# Antibody variants against UPF0337 protein BP1738

Target, UPF0337 protein BP1738: MNNDIVAGKWKQLTGKAKAAWGELTDDELTRTEGNAERLAGLIQERYGKTKEQAQREVREFFDRNP

Starting antibody Fv, each chain numbered sequentially: VH: QVQLQESGPGLVKPSQTLSLTCSFSGFSLSTGYHLVGWIRQPSGKGLEWLAHISSSDITNYNPSLKSRLTISKDTSKNQVSLKITSVTAADTAVYFCAHARYFTLRFDYWGQGTLVTVSS VL: DIQMTQSTSSLSASVGDRVTITCRASQSIKKNLNWYQQKPGKAVKLLIYYASKLQSGVPSRFSGSGSGTDYTLTISSLQQEDFATYFCQQAYGNSGTFGQGTKLEIK

Structure prediction before any mutation:
């Protein structure tokens, strides 16, 4: 996975992330900087999901938004 | 427009396996951010969440019932199935399927429900 | 597991009344709390999500509030069509546990 491309595109994707998880704020999403591990951590914190499930959801999100 | 409809056997004998099908339209479980859940309600009682399955194949089960539950999907038929093994009278209920948007458990559209009676 | 408690099982009110229904979680659910309406013979309807957000198509007389473990559904001026059973539901984590329900009846 090319982290530089994901990070550089992240501003364009935050709206789609809000569509996927619903209650994430722009500030929270900006702080992740498009980092998959940080996004998974935010999902665990906000929605109480397990690390494994949050990582699966994040992987699916980025796979659908290359 | 999202619509869901449950179908089931109506009457099941104790110890048998209960099989339920949720047929839906207005979304697909092969794409997007969707899930279908099963919730039941015994007569005169509250709602009990059973299981759900997402478009990304994430499944979750009510821990108190997990050993008896299997949820699956057939995306080509727009169907979700639930099996409950070793049924007893305590499994007599109206069974609902419901849609949730996003990776959340916000059930925004429900079927009308189907009654299943477990009786000898 | 997260348990949801609706301490009032039924409550009587008249058209025009302000009604408050409460729901308590066994642990903080960080506003991951939904409210549903159920009428006999009708599909269950989502009213409020994320503690306070109004679902599309739901009248503005419905509102929700709360955080942590304590949550409230309010109907500001009860209408004839609002007599129903109301359920809270936690959406924190991977399970969706419901409260026992509160039946709102005509006084």
């Amino acid at each position: 996975m090319n982290n530089d491309i994901v990070a550089g595109k992240w501003k364009q994707l935050t709206g789609k992330a809000k569509a996927a998880w619903g209650e994430l704020t722009d500030d929270e999403l900006t702080r992740t900087e498009g980092n998959a591990e940080r996004l998974a951590g935010l999902i665990q914190e906000r929605y109480g999901k397990t690390k494994e499930q949050a990582q699966r959801e994040v992987r699916e999100f980025f796979d659908r938004n290359p | 427009q999202v619509q869901l409809q449950e179908s089931g056997p109506g009457l099941v004998k104790p110890s048998q396996t209960l099989s339920l099908t949720c047929s839906f339209s207005g979304f697909s479980l092969s794409t997007g951010y969707h899930l279908v859940g099963w919730i039941r309600q015994p007569s005169g009682k509250g709602l009990e969440w059973l299981a759900h399955i997402s478009s990304s194949d994430i499944t979750n089960y009510n821990p108190s019932l997990k050993s008896r539950l299997t949820i699956s999907k057939d995306t080509s038929k727009n169907q979700v199935s639930l099996k409950i093994t070793s049924v007893t009278a305590a499994d007599t209920a109206v069974y609902f399927c419901a849609h949730a948007r996003y990776f959340t458990l916000r059930f925004d559209y429900w079927g009308q429900g189907t009654l299943v009676t477990v009786s000898s | 597991d997260i348990q949801m408690t609706q301490s009032t099982s039924s409550l009587s009110a008249s058209v025009g009344d302000r009604v408050t229904i409460t729901c308590r979680a066994s642990q903080s659910i960080k506003k991951n709390l939904n409210w549903y309406q159920q009428k006999p013979g009708k599909a269950v309807k989502l009213l409020i999500y994320y503690a306070s957000k109004l679902q599309s198509g739901v009248p503005s007389r419905f509102s929700g509030s709360g955080s942590g473990t304590d949550y409230t559904l309010t109907i500001s001026s009860l209408q004839q069509e609002d007599f129903a059973t109301y359920f809270c539901q936690q959406a924190y984590g991977n399970s969706g546990t419901f409260g026992q329900g509160t039946k709102l009846e005509i006084k």

All structures and binding effects described here are computed predictions, not measurements.

## Heavy-chain Ile58Arg, light-chain Asn32Met

Heavy-chain Ile58Arg with light-chain Asn32Met is predicted to destabilize the complex relative to the template, the best design so far. In the template, Ile58 lies against target Gln53 and Arg56, and Asn32 hydrogen-bonds to the backbone of target Arg46. The mutant cannot be placed reliably, so its contacts offer no explanation.

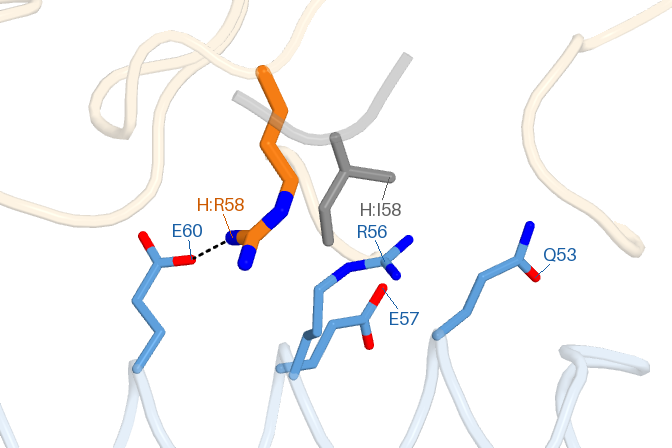
Heavy-chain Ile58Arg, old side chain gray and new orange, with target Gln53, Arg56, Glu57 and Glu60 in blue. Throughout, dashed lines are the polar contacts of just the one model drawn; the text goes by what most predictions agree on, which may be fewer bonds.

## Heavy-chain Asp57Gln and Thr104Phe

Together, heavy-chain Asp57Gln and Thr104Phe are predicted to destabilize the complex. Position 57 loses only a marginal contact with target Arg56. Thr104 rests on target Tyr47, whereas Phe104 merely grazes target Ala19 and Ala20. Heavy-chain Phe103 also loses its backbone hydrogen bond to target Ala20, and light-chain Lys53 its packing on target Glu23. The new ring may be bulky enough to displace its loop.

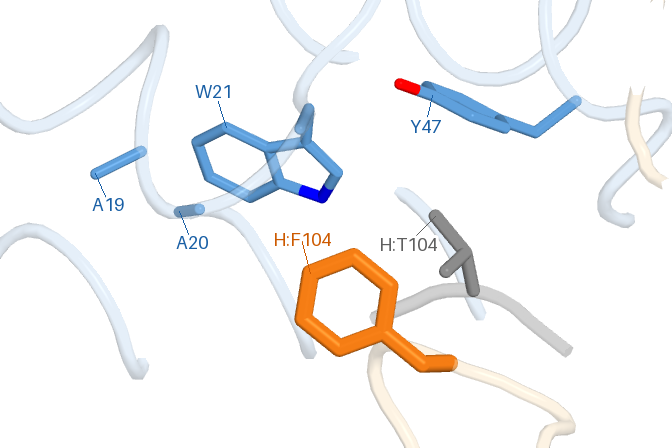
Heavy-chain Thr104Phe with target Ala19, Ala20, Trp21 and Tyr47.

## Heavy-chain Ile58Phe

Heavy-chain Ile58Phe leaves predicted stability about the same. The ring keeps isoleucine's packing against target Arg56 but not Gln53, so a larger hydrophobic group appears tolerated without benefit. The template stands.

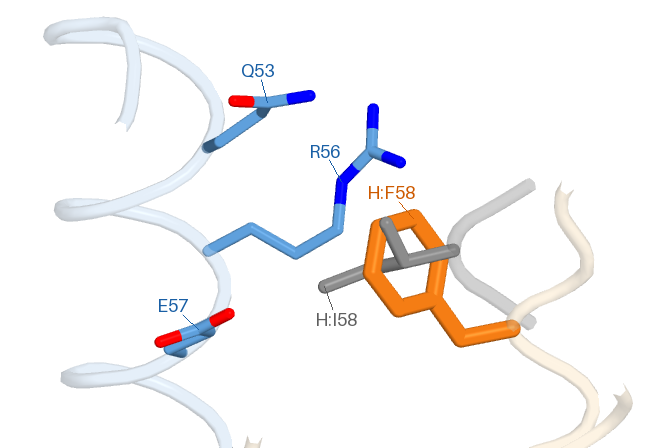
Heavy-chain Ile58Phe with target Gln53, Arg56 and Glu57.

## Heavy-chain Tyr33Phe, Thr104Asn and Arg106Lys

The heavy-chain changes Tyr33Phe, Thr104Asn and Arg106Lys are predicted to be neutral together. Lacking the hydroxyl, Phe33 loses the hydrogen bond to target Asn65 but adds packing on target Phe61. Asn104 leaves target Tyr47, and Lys106 drops the salt bridge to target Glu23. A new backbone hydrogen bond from heavy-chain Ser55 to target Arg64 may help offset these losses.

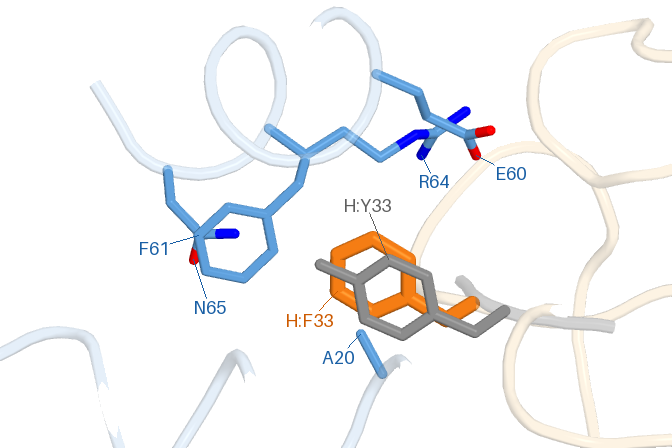
Heavy-chain Tyr33Phe with target Ala20, Phe61, Arg64 and Asn65.

## Heavy-chain Ser30Trp, Asp57Glu and Asn60His

Little effect on stability is predicted for heavy-chain Ser30Trp, Asp57Glu and Asn60His. Positions 30 and 60 still only skim target Arg64 and Gln53, respectively, and Glu57 makes no lasting contact. These larger side chains seem too peripheral to help.

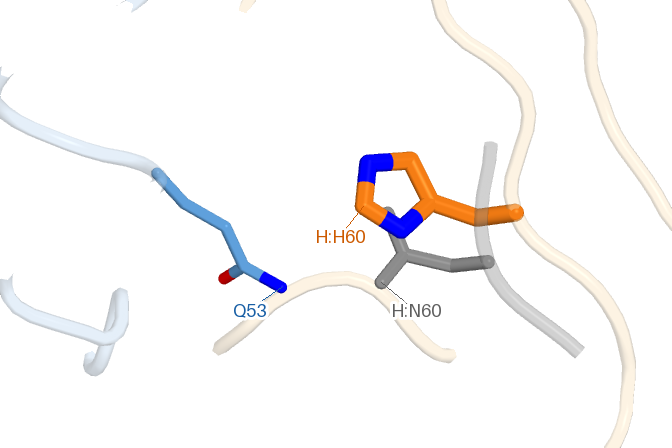
Heavy-chain Asn60His with target Gln53.

## Heavy-chain Thr31Ile

Heavy-chain Thr31Ile is predicted neither to stabilize nor to destabilize the complex. Either side chain just brushes target Arg64. Nearby, heavy-chain Tyr33 gains packing on target Phe61 while heavy-chain Gly32 loses its backbone hydrogen bond to target Arg64, shifts that may cancel.

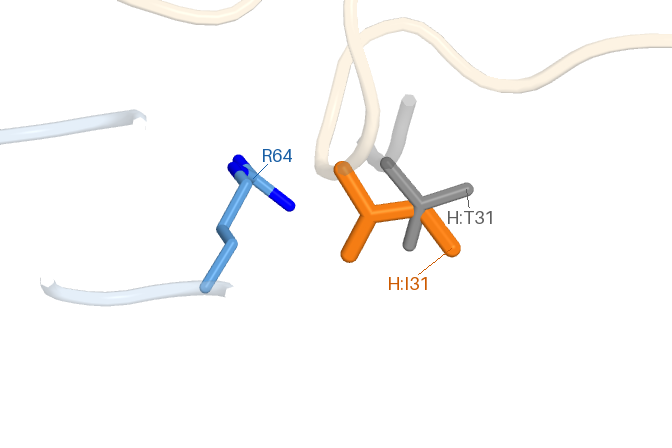
Heavy-chain Thr31Ile with target Arg64.

## Heavy-chain Phe103Trp and Thr104Ile

Heavy-chain Phe103Trp with Thr104Ile is predicted to stabilize the complex, and this mutant becomes the template. Within CDR-H3, Trp103 preserves the backbone hydrogen bonds to target Ala20 and Lys49. It still lies against target Trp21 and Glu57, and trades packing on Ala20 for Glu60 and Phe61.

Ile104 keeps target Tyr47 and adds Trp21. Branched like threonine but wholly nonpolar, isoleucine plausibly suits these aromatic neighbours, although neither change is tested alone.

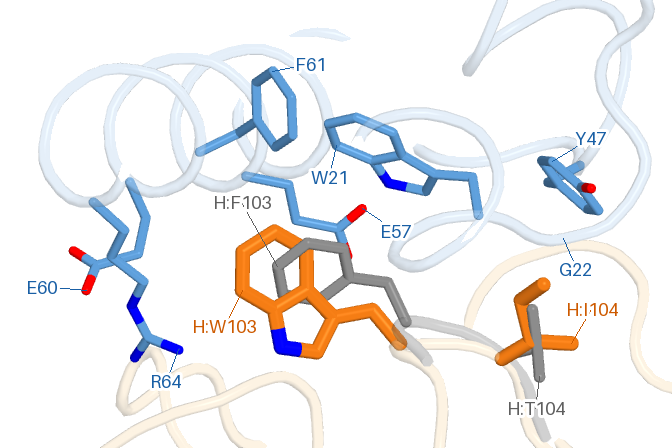
Heavy-chain Phe103Trp and Thr104Ile with target Trp21, Tyr47, Glu57, Glu60 and Phe61.

## Heavy-chain Ser30Tyr, light-chain Asn32Leu and Tyr49Phe

Combining heavy-chain Ser30Tyr with light-chain Asn32Leu and Tyr49Phe is predicted to destabilize the complex. Position 30 and framework position 49 remain at the fringe, near target Arg64 and Glu23, respectively. Leu32 packs against target Tyr47 but cannot reproduce asparagine's hydrogen bond to the target Arg46 backbone. That loss is the likeliest cause, and would also fit the earlier methionine mutant.

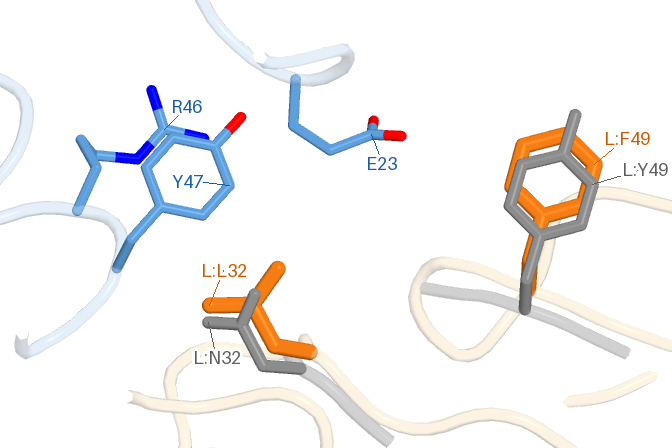
Light-chain Asn32Leu and Tyr49Phe with target Glu23, Arg46 and Tyr47.

## Heavy-chain Ser56Tyr and Ile58Ser, light-chain Lys53Tyr

Heavy-chain Ser56Tyr and Ile58Ser, with light-chain Lys53Tyr, are predicted to destabilize the complex greatly. Tyr56 leans on target Glu60 and Arg64 but lacks the backbone hydrogen bond between Ser56 and target Arg56. The small Ser58 gives up packing on that same arginine, and uncharged Tyr53 forfeits the salt bridge to target Glu23. Any of these losses could contribute.

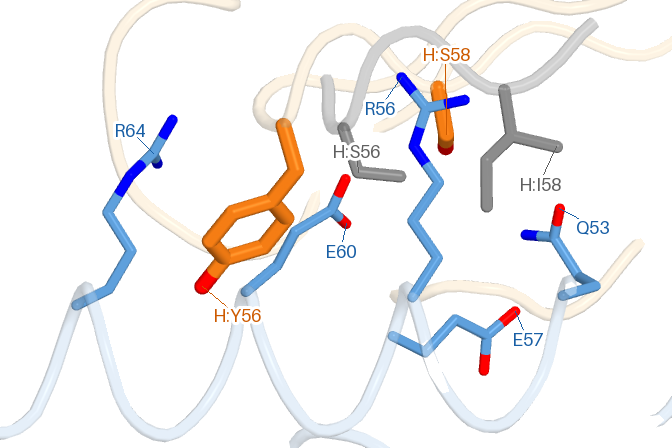
Heavy-chain Ser56Tyr and Ile58Ser with target Arg56, Glu60 and Arg64.

## Heavy-chain Ser56Gly, Tyr102Gly and Trp103Phe

The mutant carrying heavy-chain Ser56Gly, Tyr102Gly and Trp103Phe is predicted to stabilize the complex and replaces the template. Position 56 switches its backbone hydrogen bond from target Arg56 to Glu60, which also gains a bond from heavy-chain Ser54. Target Arg64 picks up a backbone hydrogen bond with heavy-chain Ser30 and packing from heavy-chain Tyr33.

Gly102 surrenders most of tyrosine's contact with target Ala19 and Ala20, while the restored Phe103 regains target Ala20 and leaves Phe61. Removing side chains may let the loops settle into better hydrogen bonding, but no single change can be credited.

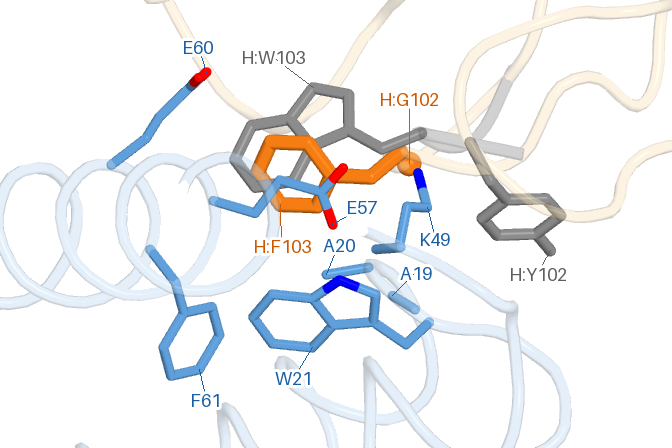
Heavy-chain Trp103Phe and Tyr102Gly with target Ala19, Ala20, Trp21, Glu57 and Glu60.

## Heavy-chain Tyr33Phe and Asn60Asp

With heavy-chain Tyr33Phe and Asn60Asp, predicted stability hardly moves. Phe33 again loses the hydrogen bond to target Asn65, but keeps target Ala20, Phe61 and Arg64 and adds Glu60. Asp60 stays marginal, near target Gln53 and Arg56. The ring at position 33 seems to matter more than its hydroxyl.

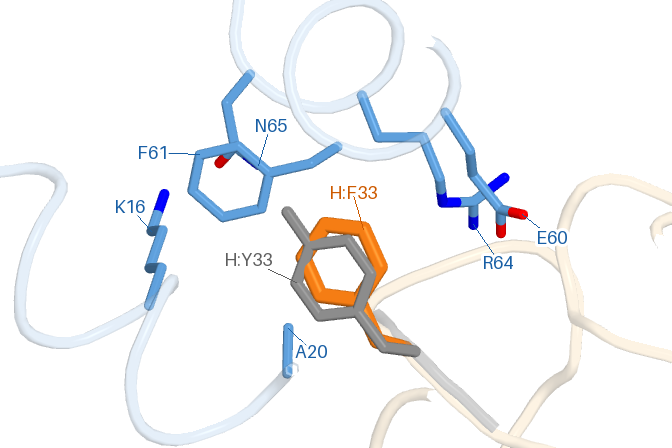
Heavy-chain Tyr33Phe with target Ala20, Glu60, Phe61, Arg64 and Asn65.

## Heavy-chain Phe103Gly

On its own, heavy-chain Phe103Gly is predicted to destabilize the complex severely. The backbone hydrogen bonds to target Ala20 and Lys49 survive, but packing against target Ala20, Trp21, Glu57 and Glu60 disappears. Heavy-chain Ser54 also loses its bond to target Glu60. The ring appears to be an anchor that backbone bonding cannot replace.

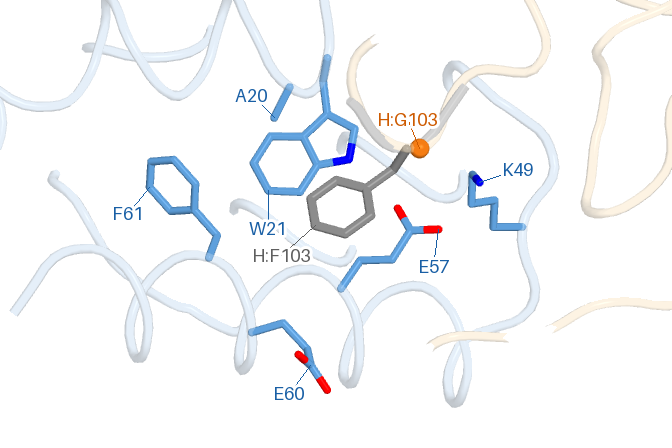
Heavy-chain Phe103Gly with target Ala20, Trp21, Lys49, Glu57 and Glu60.

## Heavy-chain Asp57Gly

On its own, heavy-chain Asp57Gly is predicted to stabilize the complex, and it joins the template. Asp57 has no persistent partner and Gly57 only grazes target Glu60, so contacts do not explain the gain. Glycine may ease the CDR-H2 turn, or removing a negative charge near that glutamate may help.

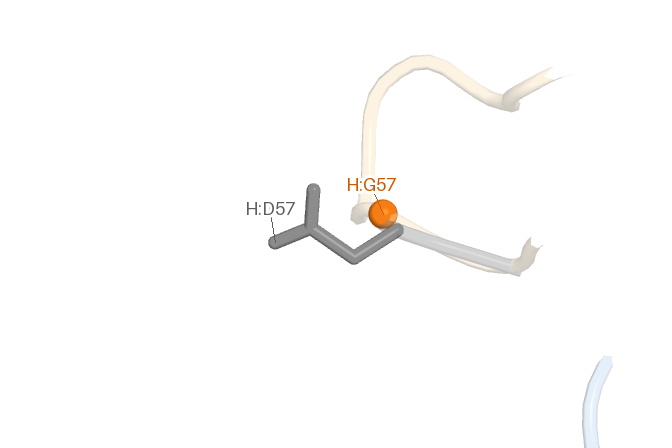
Heavy-chain Asp57Gly, with no target residue near enough to be drawn.

## Heavy-chain Gly56Glu, light-chain Tyr92Val and Asn94Ala

Heavy-chain Gly56Glu with light-chain Tyr92Val and Asn94Ala is predicted to destabilize the complex sharply. Glu56 forms a salt bridge with target Arg64, but replaces a backbone hydrogen bond to target Glu60 with a probably repulsive meeting of like charges. Val92 keeps target Gly48 but loses Tyr47, and Ala94 scarcely reaches target Gln53. Polar links elsewhere also break, including heavy-chain Ser54 to target Glu60 and the salt bridge from light-chain Lys30 to target Glu45, so the cost may be shared.

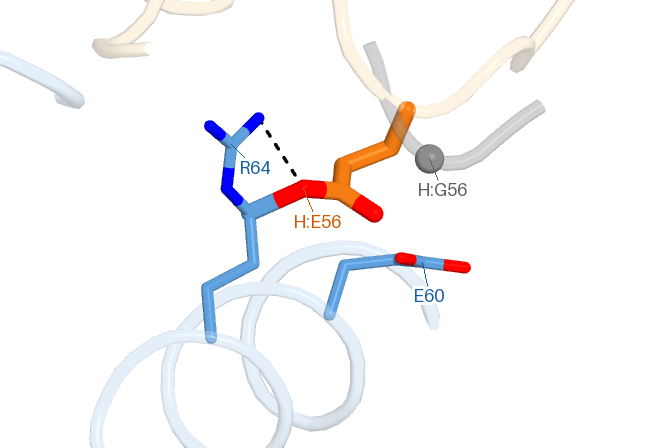
Heavy-chain Gly56Glu with target Glu60 and Arg64.

## Heavy-chain Arg101Leu, light-chain Lys30Asn and Tyr50Arg

Introduced together, heavy-chain Arg101Leu and light-chain Lys30Asn and Tyr50Arg are predicted to destabilize the complex. Position 101 loses only a faint contact with target Ala19. Asn30 bonds to the target Arg46 backbone, giving up lysine's hydrogen bond and salt bridge with target Glu45. Arg50 still lies against target Glu23 but brings positive charge close to target Arg46. Poorer charge matching is a reasonable explanation.

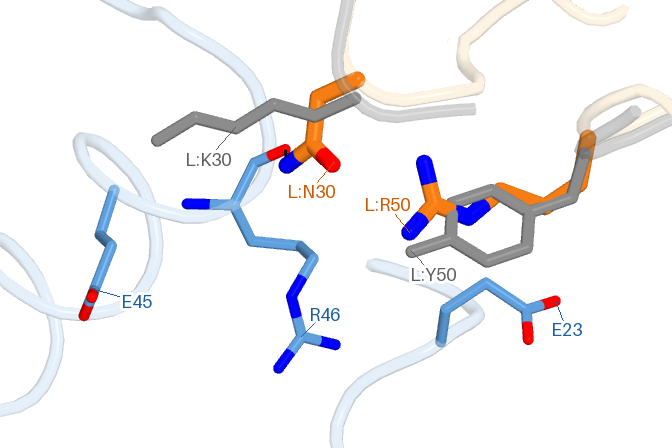
Light-chain Tyr50Arg and Lys30Asn with target Glu23, Glu45 and Arg46.

## Heavy-chain Thr59Glu

No appreciable difference in stability is predicted for heavy-chain Thr59Glu. Both residues only skirt target Arg56, and the added charge forms no salt bridge.

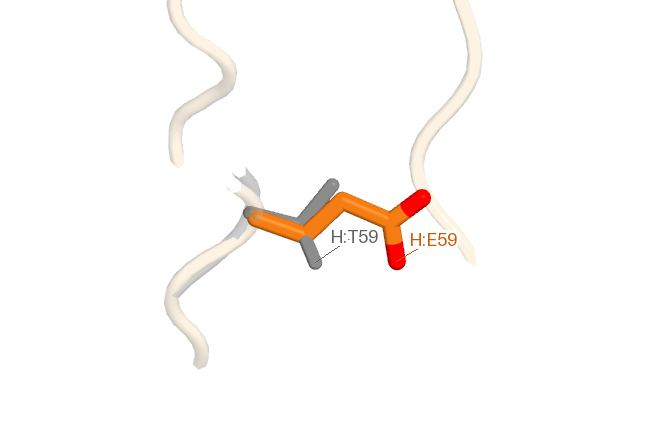
Heavy-chain Thr59Glu, with no target residue near enough to be drawn.

## The resulting design

The best design of the series carries heavy-chain Ser56Gly, Asp57Gly, Tyr102Gly and Thr104Ile. Its complex is predicted to be far more stable than the starting one, and its interface is modelled with confidence.

Final sequence: VH: QVQLQESGPGLVKPSQTLSLTCSFSGFSLSTGYHLVGWIRQPSGKGLEWLAHISSGGITNYNPSLKSRLTISKDTSKNQVSLKITSVTAADTAVYFCAHARGFILRFDYWGQGTLVTVSS VL: DIQMTQSTSSLSASVGDRVTITCRASQSIKKNLNWYQQKPGKAVKLLIYYASKLQSGVPSRFSGSGSGTDYTLTISSLQQEDFATYFCQQAYGNSGTFGQGTKLEIK

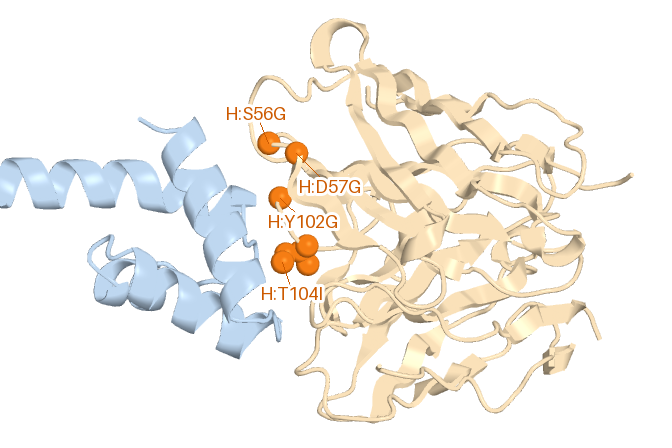
The whole final complex, target pale blue and antibody pale orange, with side chains that differ from the start as orange spheres.

## What the target asks of a binder

The predictions favor an aromatic anchor at heavy-chain 103, beside a nonpolar residue such as isoleucine at 104 that meets target Trp21 and Tyr47. Near target Glu60, they favor glycine at heavy-chain 57 and probably at 56, with a hydrophobic side chain at 58. Either tyrosine or phenylalanine serves at heavy-chain 33, while the neighbouring backbone holds target Arg64.

Light-chain preferences rest on combined changes. They point to lysines at 30 and 53 for target Glu45 and Glu23, asparagine at 32 for the target Arg46 backbone, and tyrosines at 50 and 92 for packing.

The clearest thing to avoid is removing the ring at heavy-chain 103. With less certainty, the predictions also disfavor a bulky or acidic residue at heavy-chain 56, phenylalanine at heavy-chain 104, a nonpolar residue at light-chain 32 and positive charge at light-chain 50.